User: What surface of oxidase ustYa, from Agaricineae, is this antibody Fv modelled to cover?

Target: MTFNDTVHYGLHDVKEWESLTPPGNGWVVLEPGPRSYAVTMYHQLHCLNAMRYDLTQSKIGKIPTAAELGHAHHCYNYIRQGLQCGLDLTLDWRHDGVGGTAHVCRDWTQIRAFMEQNYRKHPMYYT

Starting design: VH: QVQLQQSGAELAKPGASVNLSCKASGYSLTYIAIHWVKQRPGQGLEWIGYIALYDGMSSYNQQFKDKATLTADKSSSTAYMQLSRLTYEDSSVYYCARPIRLVGYGPPGFSVWGTGTTVTVSS VL: DVLMTQIPLSLPVSLGDQASISCRSSQNLSDDDGDILLEWYLQKPGQSPKLLIYKVSNRASGVPDRFSGSGSGTDFTLKISRVEAEDLGVYYCFQRQNFTATFGSGTKLEIK

Backbone model:
Amino acid sequence: MTFNDTVHYGLHDVKEWESLTPPGNGWVVLEPGPRSYAVTMYHQLHCLNAMRYDLTQSKIGKIPTAAELGHAHHCYNYIRQGLQCGLDLTLDWRHDGVGGTAHVCRDWTQIRAFMEQNYRKHPMYYT
Amino acid sequence: QVQLQQSGAELAKPGASVNLSCKASGYSLTYIAIHWVKQRPGQGLEWIGYIALYDGMSSYNQQFKDKATLTADKSSSTAYMQLSRLTYEDSSVYYCARPIRLVGYGPPGFSVWGTGTTVTVSS
Amino acid sequence: DVLMTQIPLSLPVSLGDQASISCRSSQNLSDDDGDILLEWYLQKPGQSPKLLIYKVSNRASGVPDRFSGSGSGTDFTLKISRVEAEDLGVYYCFQRQNFTATFGSGTKLEIK
Repeated sequence: MTFNDTVHYGLHDVKEWESLTPPGNGWVVLEPGPRSYAVTMYHQLHCLNAMRYDLTQSKIGKIPTAAELGHAHHCYNYIRQGLQCGLDLTLDWRHDGVGGTAHVCRDWTQIRAFMEQNYRKHPMYYT
Repeated sequence: QVQLQQSGAELAKPGASVNLSCKASGYSLTYIAIHWVKQRPGQGLEWIGYIALYDGMSSYNQQFKDKATLTADKSSSTAYMQLSRLTYEDSSVYYCARPIRLVGYGPPGFSVWGTGTTVTVSS
Repeated sequence: DVLMTQIPLSLPVSLGDQASISCRSSQNLSDDDGDILLEWYLQKPGQSPKLLIYKVSNRASGVPDRFSGSGSGTDFTLKISRVEAEDLGVYYCFQRQNFTATFGSGTKLEIK
């Protein structure tokens, strides 16, 4: 995957950001039980979208509640841990942000397909 | 932030139909399901059914299968319930409710409730 | 359909007492290690219901630690270690394990 600056996922691109979440809201139902699990990658993407949303609200003068601040602190910490756990050590050689650097990634598109299939198999768990 | 806004009170005659609405607003609206709950005056809660806004999937309590029809308008994030062939036993408060199923960490359960719509069936 | 039976229907208490409310399902809600989608709600007069407990024993956000849930199989219990005036109202258990969901009949917690 090449990390590039794009015109996508801007501050107000709400539908594009929400599209990162599969049906089932990032939950998966597995095996005997059945039992639901939250998938960490989708939790991190939610946290990033929540940070985007919080910035839009701050720009129009909203003062966050204590609960909203608590959620924001959780999101920052969850993303930090994910970055350290992922351990992407790719060296970025760019000076000015023009052009991208290639990264070796797991194929997350296969996970998306699995989540969509799992949603259809276990509808009550997602309601 | 996350809210369910219900339509106003309904007065109807026996045998008629009414349409109730429940509009979701706020954050995380794409994959929600709206549940409907009945409460007669001084009585307990009865689950009617749900409808998923994403794909229109629904399920009903067997007791309400011939009474209630659930539909949704995905573009307006609004769920609808039609109550048909009204009788005096249908006079109740009708709530809509949903979970906040935040990606990766939201609890199950109905964390968000509307304030209810009162339906009164009288001659 | 799964029937949910609550006992007692009315529970008079003095402030500071421990309260215990039972809920029984007509069938097991989960196999072996599966999630049990059993919830507890409180409805105060003139208000919408509020979620207290989800998945048998997990407190919802903002719910005091004097509330605890337990149970398995067909038998579930909500306990309040020290009843306060704000705890008065009607308590409902609720299951949504399979394709349909069911409320219990309710337990009114009231002052003696």

Expert: The site spans helices, strands and loops, mixing aromatic and polar side chains. Every statement here about structure or binding rests on computation rather than experiment. Binder residues carry HC or LC, for heavy or light chain, and the rest are the target's. Numbering runs sequentially along each chain.

User: The starting design has no reliable placement, so its contacts are unknown. Does HC Y31R with LC D33S improve predicted binding?

Expert: No, predicted binding declines. An aromatic ring gives way to a positive charge and an acid is removed, but the variant also lacks a clear pose, leaving the cause open.

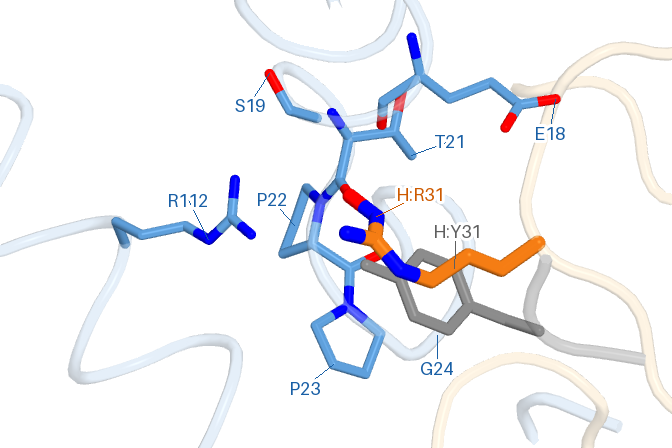
HC Y31R near target E18, T21 and P23, with the old side chain gray, the new one orange and target residues blue. Each close-up shows one of several predicted models, with close polar atoms joined by dashes; a bond that most other predictions lack is treated as absent in the text.

User: Does HC L29G/G106I tend to improve or spoil modelled binding?

Expert: It is predicted to spoil it. Adding glycine to CDR-H1 and removing one from CDR-H3 could alter both loops' flexibility, though no dependable contacts confirm that.

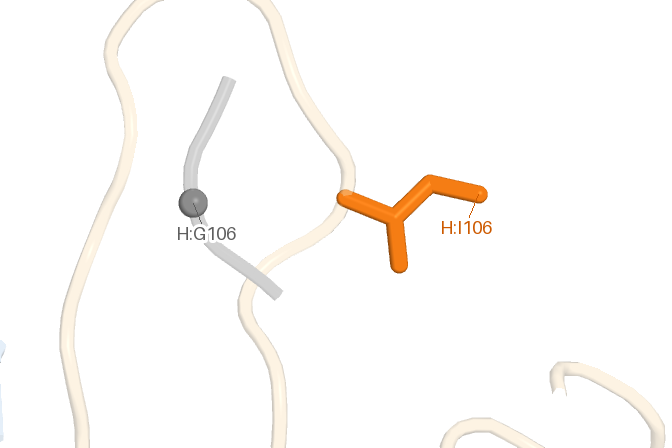
HC G106I, with the old binder overlaid on the new pose.

User: Would HC Y31F with LC G34Y be predicted to bind less well than the start?

Expert: Yes, weaker binding is expected. One swap removes a hydroxyl and the other puts a large ring in CDR-L1. With the placement still uncertain, neither can be singled out.

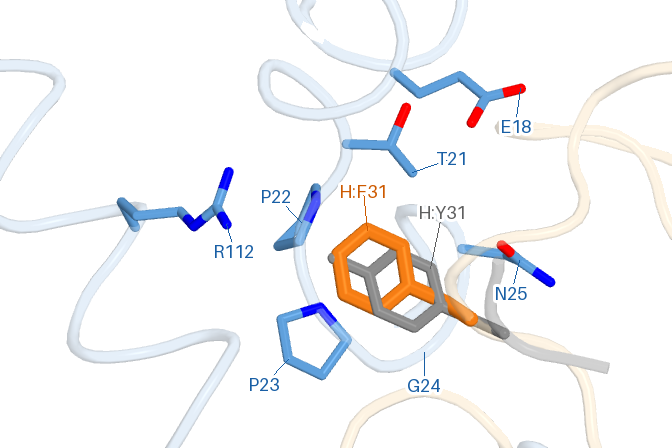
HC Y31F near target T21, P22 and P23.

User: HC A33V with LC D35N would impair recognition. True?

Expert: True, in the prediction. The pair adds a branched side chain to CDR-H1 and neutralizes an acid in CDR-L1, yielding no trustworthy contacts to interpret. The start remains the working design.

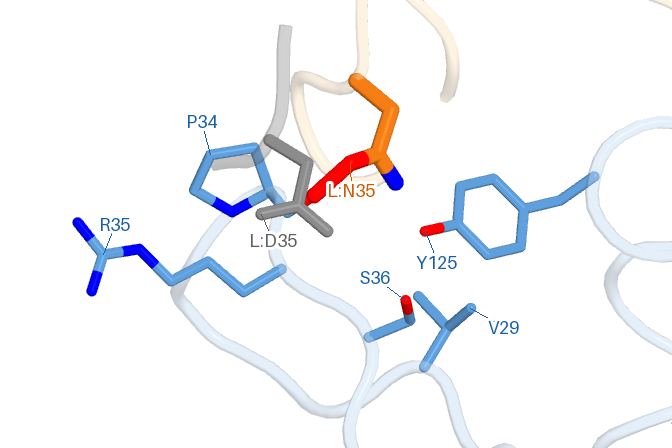
LC D35N near target R35, S36 and Y125.

User: Is HC L29P with LC R96K expected to bind better than the working design?

Expert: No, predicted binding is on a par. HC P29 grazes N25, while LC K96 rests against M124 and hydrogen-bonds to the T127 backbone. These contacts bring no clear advantage, and neither swap is kept.

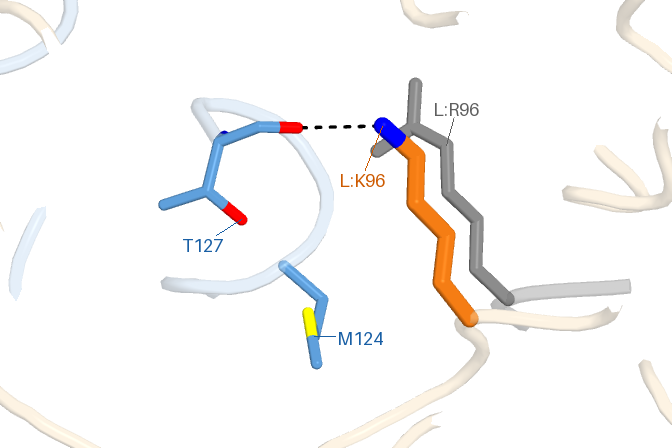
LC R96K near target M124 and T127.

User: Does HC P99L with LC F99L help or hurt?

Expert: It helps predicted binding, and the pair becomes the working design. HC L99, in CDR-H3, packs against T127, and LC L99, in CDR-L3, against P123. Leucine's pliable nonpolar side chain may suit this end of the target chain, but the trial doesn't separate the two swaps.

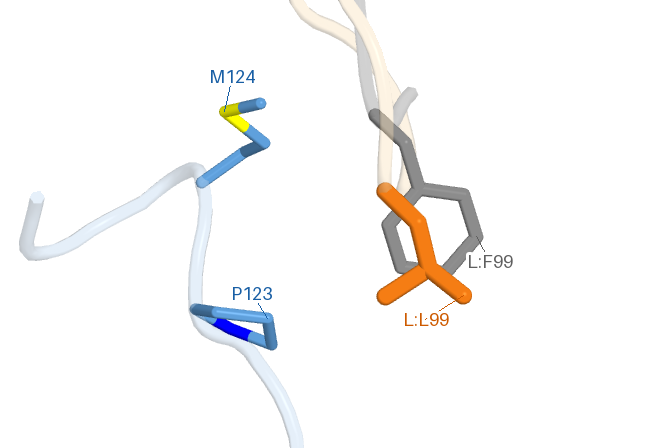
LC F99L near target P123 and M124.

User: LC D31 lies against G33, their backbones hydrogen-bonded, and LC L99 contacts P123. Would LC D31E/L99F be expected to bind less well?

Expert: Yes, weaker binding is predicted, and the placement becomes uncertain. The restored phenylalanine may fit poorly beside P123, or the longer acid may disturb CDR-L1.

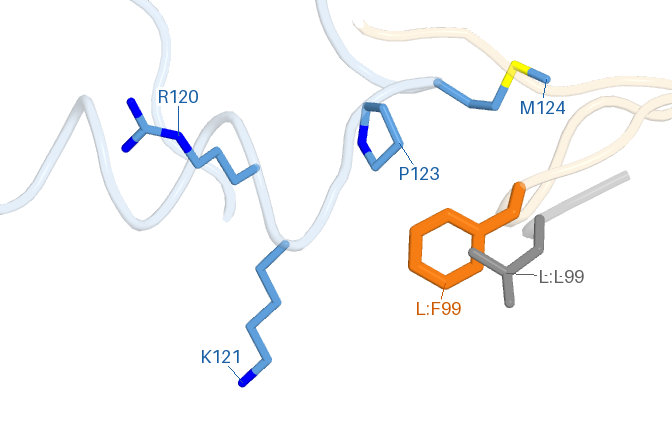
LC L99F near target P123 and M124.

User: In CDR-H2, HC M57 rests on P123, while HC S58 has no consistent partner. HC M57Q/S58T would impair recognition. True?

Expert: True, modelled recognition suffers and no clear pose emerges. Glutamine is more polar than methionine and threonine adds a branch beside the backbone, but contacts can't show which matters.

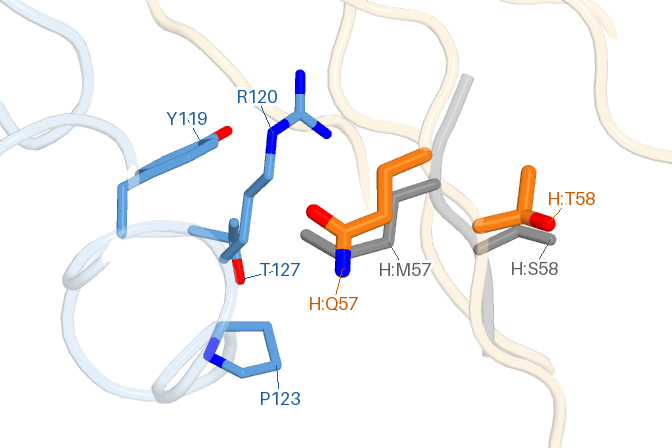
HC M57Q/S58T near target Y119 and P123.

User: HC S28 makes no lasting contact. HC R101 leans on W27 and hydrogen-bonds to S36, to the Y125 backbone and, through its own backbone, to N25. Does HC S28N/R101I improve computed binding?

Expert: No, predicted binding falls, and the pose is unresolved. Isoleucine's branched shape may sit badly in CDR-H3, or asparagine may unsettle CDR-H1. The pair doesn't establish that the arginine is needed.

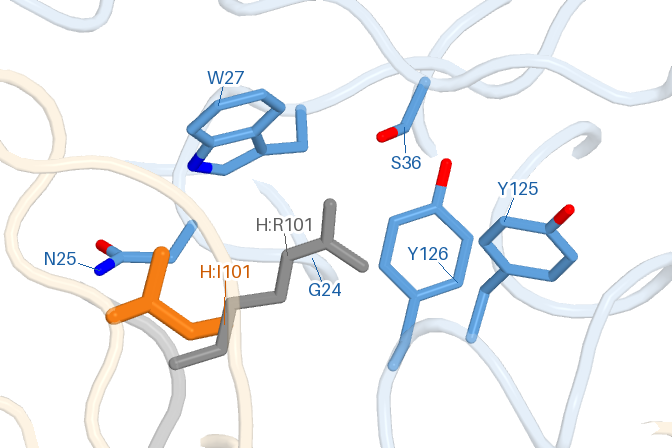
HC R101I near target W27, S36 and Y125.

User: HC Y105 only brushes W27, and LC D31 holds G33. What does HC Y105W with LC D31E do to binding?

Expert: It seems neither to improve nor to spoil predicted binding, so it isn't kept. HC W105 meets H71, and HC Y27, HC T30 and HC Y31 gain packing with Y53, E18 and T21, respectively. However, LC E31 scarcely reaches G33, and LC S30 loses its hydrogen bond there. Heavy-chain gains may offset light-chain losses.

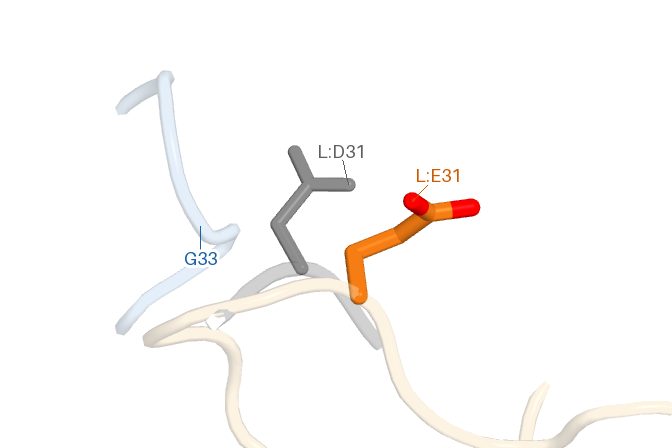
LC D31E near target G33.

User: HC M57 contacts P123, HC Y105 skims W27, and HC P108 has no regular partner. Is HC M57Q/Y105W/P108L predicted to bind less well?

Expert: No, comparable binding is expected, and the working design stands. HC W105 lies against H71 and H74, while HC Y27, HC Y31 and HC L102 gain packing with Y53, T21 and H46. HC Q57 only grazes R120 and P123, as HC L108 does Y125. Looser contact at P123 might cancel the gains.

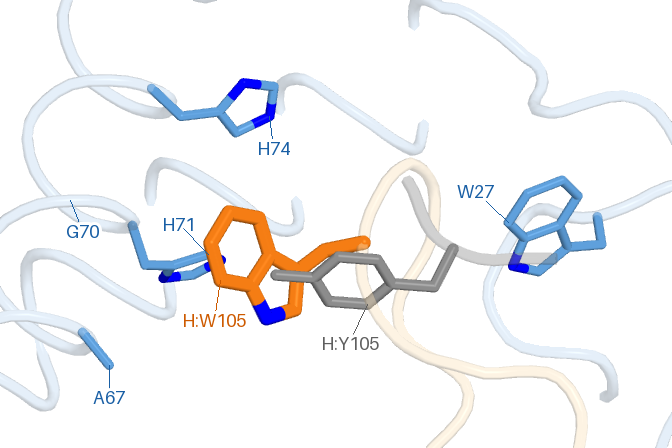
HC Y105W near target W27, H71 and H74.

User: HC Y31 hydrogen-bonds to the T21 backbone and covers P22 and P23. HC L99 contacts T127, and HC V103 meets H43 and H46. HC Y31V/L99T/V103N would impair recognition. True?

Expert: True, and the predicted loss is large, with no reliable pose left. Removing a ring from the prolines and making two nonpolar contacts polar probably weakens several patches together.

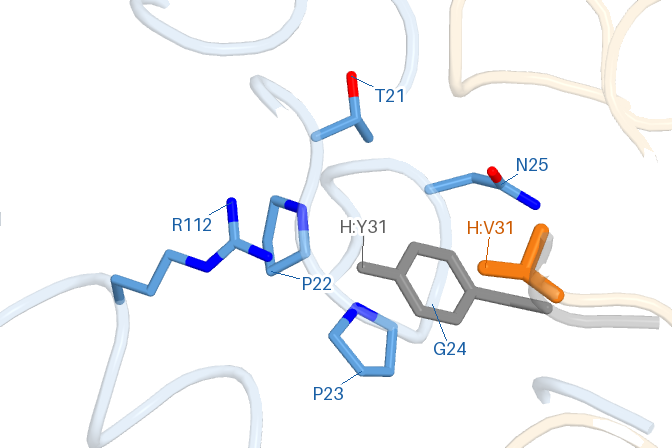
HC Y31V, overlaid on the earlier design's pose, near target T21, P22 and P23.

User: HC A52 just reaches Y119, HC Y105 brushes W27, and HC P108 has no stable contact. Does HC A52F/Y105W/P108L improve modelled binding?

Expert: Yes, predicted binding improves, and all three swaps carry forward. HC F52 packs against Y119 and T127, HC W105 against H71 and H74, and HC L108 against Y125. HC Y27 gains Y53, and the backbones of HC L29 and HC T30 bond to E18, although LC D31 releases G33.

Larger nonpolar side chains plausibly fill gaps beside the target's rings. The same CDR-H3 swaps gave no gain alongside HC M57Q, which points toward the phenylalanine without isolating it.

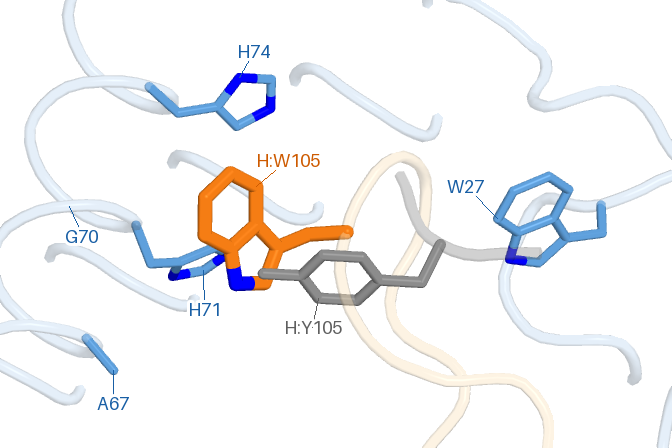
HC Y105W with target W27, H71 and H74.

User: HC M57 now lies against Y119 and P123, while HC I100 makes no persistent contact. Does HC M57Q/I100A tend to help or spoil computed binding?

Expert: It is predicted to spoil it severely, leaving no dependable placement. HC I100 may support CDR-H3 from within, a job alanine could be too small for, but that is an inference from a paired swap.

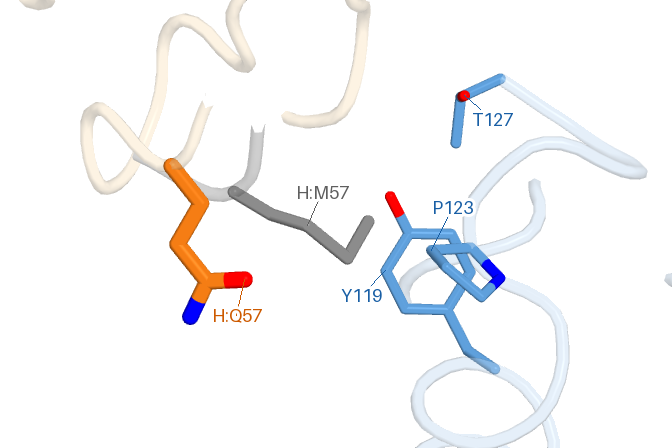
HC M57Q near target Y119, P123 and T127.

User: HC M57 has those same contacts, and HC R101 rests on W27 and hydrogen-bonds to S36. Would HC M57Q/R101G be expected to bind less well?

Expert: No, better binding is predicted, and this becomes the working design. Neither new residue holds the target steadily, but the interface rearranges. HC Y27 gains hydrogen bonds to H46, the HC Q1 backbone bonds to target Q57, and HC W105 now sits among N25, W27, A38, H43 and H46. Lost are HC Y31's packing with N25, HC W47's with M124, and HC L102's backbone bond to W27.

Glycine may let CDR-H3 settle differently. It seems the likelier contributor, since no earlier variant with HC M57Q improved, though neither swap appears alone.

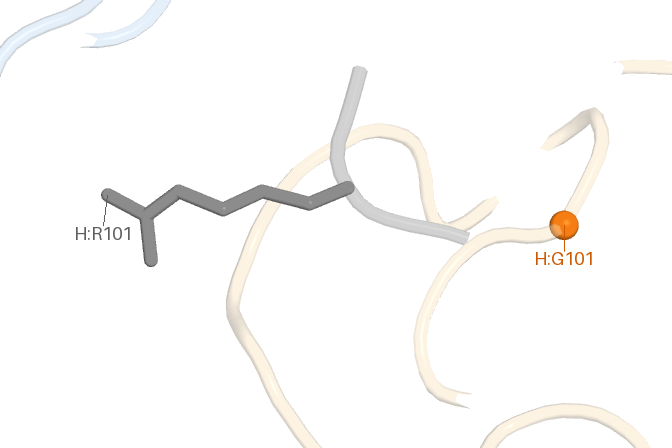
HC R101G, with the old binder overlaid on the new pose.

User: The HC S28 backbone bonds to E18, and LC T100 lightly touches M124. HC S28K with LC T100L would impair recognition. True?

Expert: True, predicted recognition drops sharply and the pose becomes uncertain. Lysine might look suited to acidic E18, but the existing bond uses the backbone. Either larger side chain could crowd its loop.

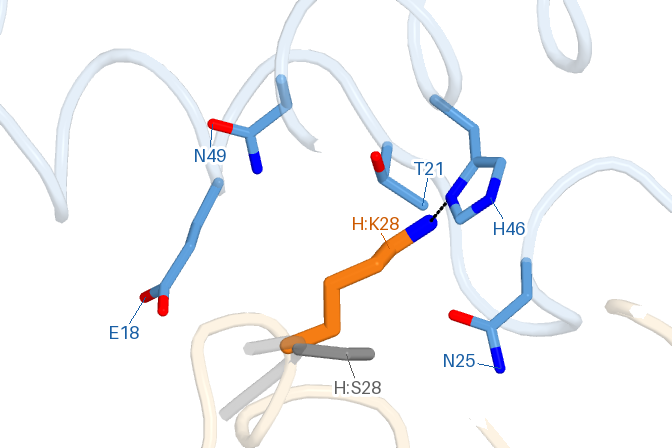
HC S28K near target E18, H46 and N49.

User: HC G106 grazes W27, HC P107 packs against W27 and Y125, and LC R96 bonds to the M124 backbone. Does HC G106W/P107A with LC R96E improve modelled binding?

Expert: No, predicted binding declines greatly, and the binder shifts. HC W106 meets W27 and H43, but HC A107 only skims H71 and LC E96 has no firm partner. HC Y31, HC V103 and HC F110 gain packing, while HC Q1 loses its bonds to target Y53 and Q57, and HC Y27 its bond to the H46 backbone. The new packing apparently cannot replace what is lost.

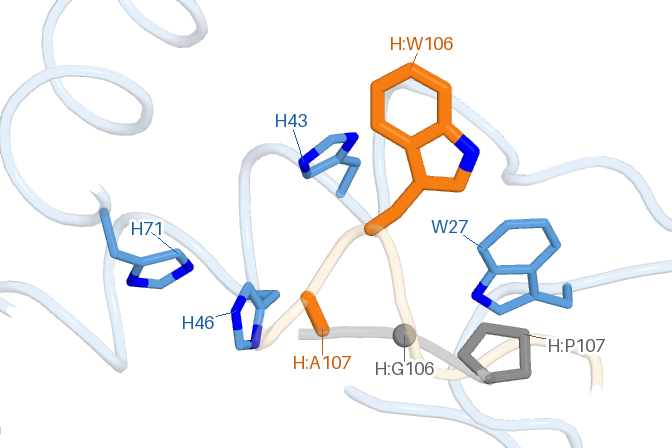
HC G106W/P107A near target W27, H43 and H71, with the old binder overlaid on the new pose.

User: Which design is best overall?

Expert: The one carrying HC A52F/M57Q/P99L/R101G/Y105W/P108L and LC F99L. Its predicted binding is far better than the start's, with moderate confidence in the interface.

Final design: VH: QVQLQQSGAELAKPGASVNLSCKASGYSLTYIAIHWVKQRPGQGLEWIGYIFLYDGQSSYNQQFKDKATLTADKSSSTAYMQLSRLTYEDSSVYYCARLIGLVGWGPLGFSVWGTGTTVTVSS VL: DVLMTQIPLSLPVSLGDQASISCRSSQNLSDDDGDILLEWYLQKPGQSPKLLIYKVSNRASGVPDRFSGSGSGTDFTLKISRVEAEDLGVYYCFQRQNLTATFGSGTKLEIK

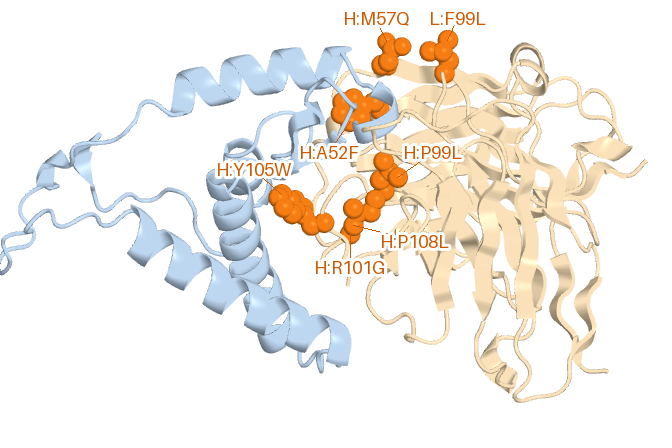
The whole final complex, with the target pale blue, the binder pale orange and side chains that differ from the start as orange spheres.

User: What does this target want from a binder?

Expert: The predictions favor aromatic side chains against the target's rings: HC Y27 at H46 and Y53, HC Y31 at P22 and P23, HC F52 at Y119, and HC W105 among W27, H43 and H46. Smaller nonpolar residues complete the fit, with HC L99 at T127 and HC P107 at W27 and Y125. Hydrogen bonds surround this packing, from the CDR-H1 backbone to E18, LC D35 to S36 and Y125, and LC R96 to the M124 backbone.

Loop shape appears to matter too, with HC I100, HC G101 and LC L99 favored despite making no steady contact in the final model. Since every trial combines swaps, the warnings are tentative. The predictions disfavor replacing HC Y31, enlarging HC S28 or HC G106, trimming HC I100 or HC P107, and reversing the charge of LC R96.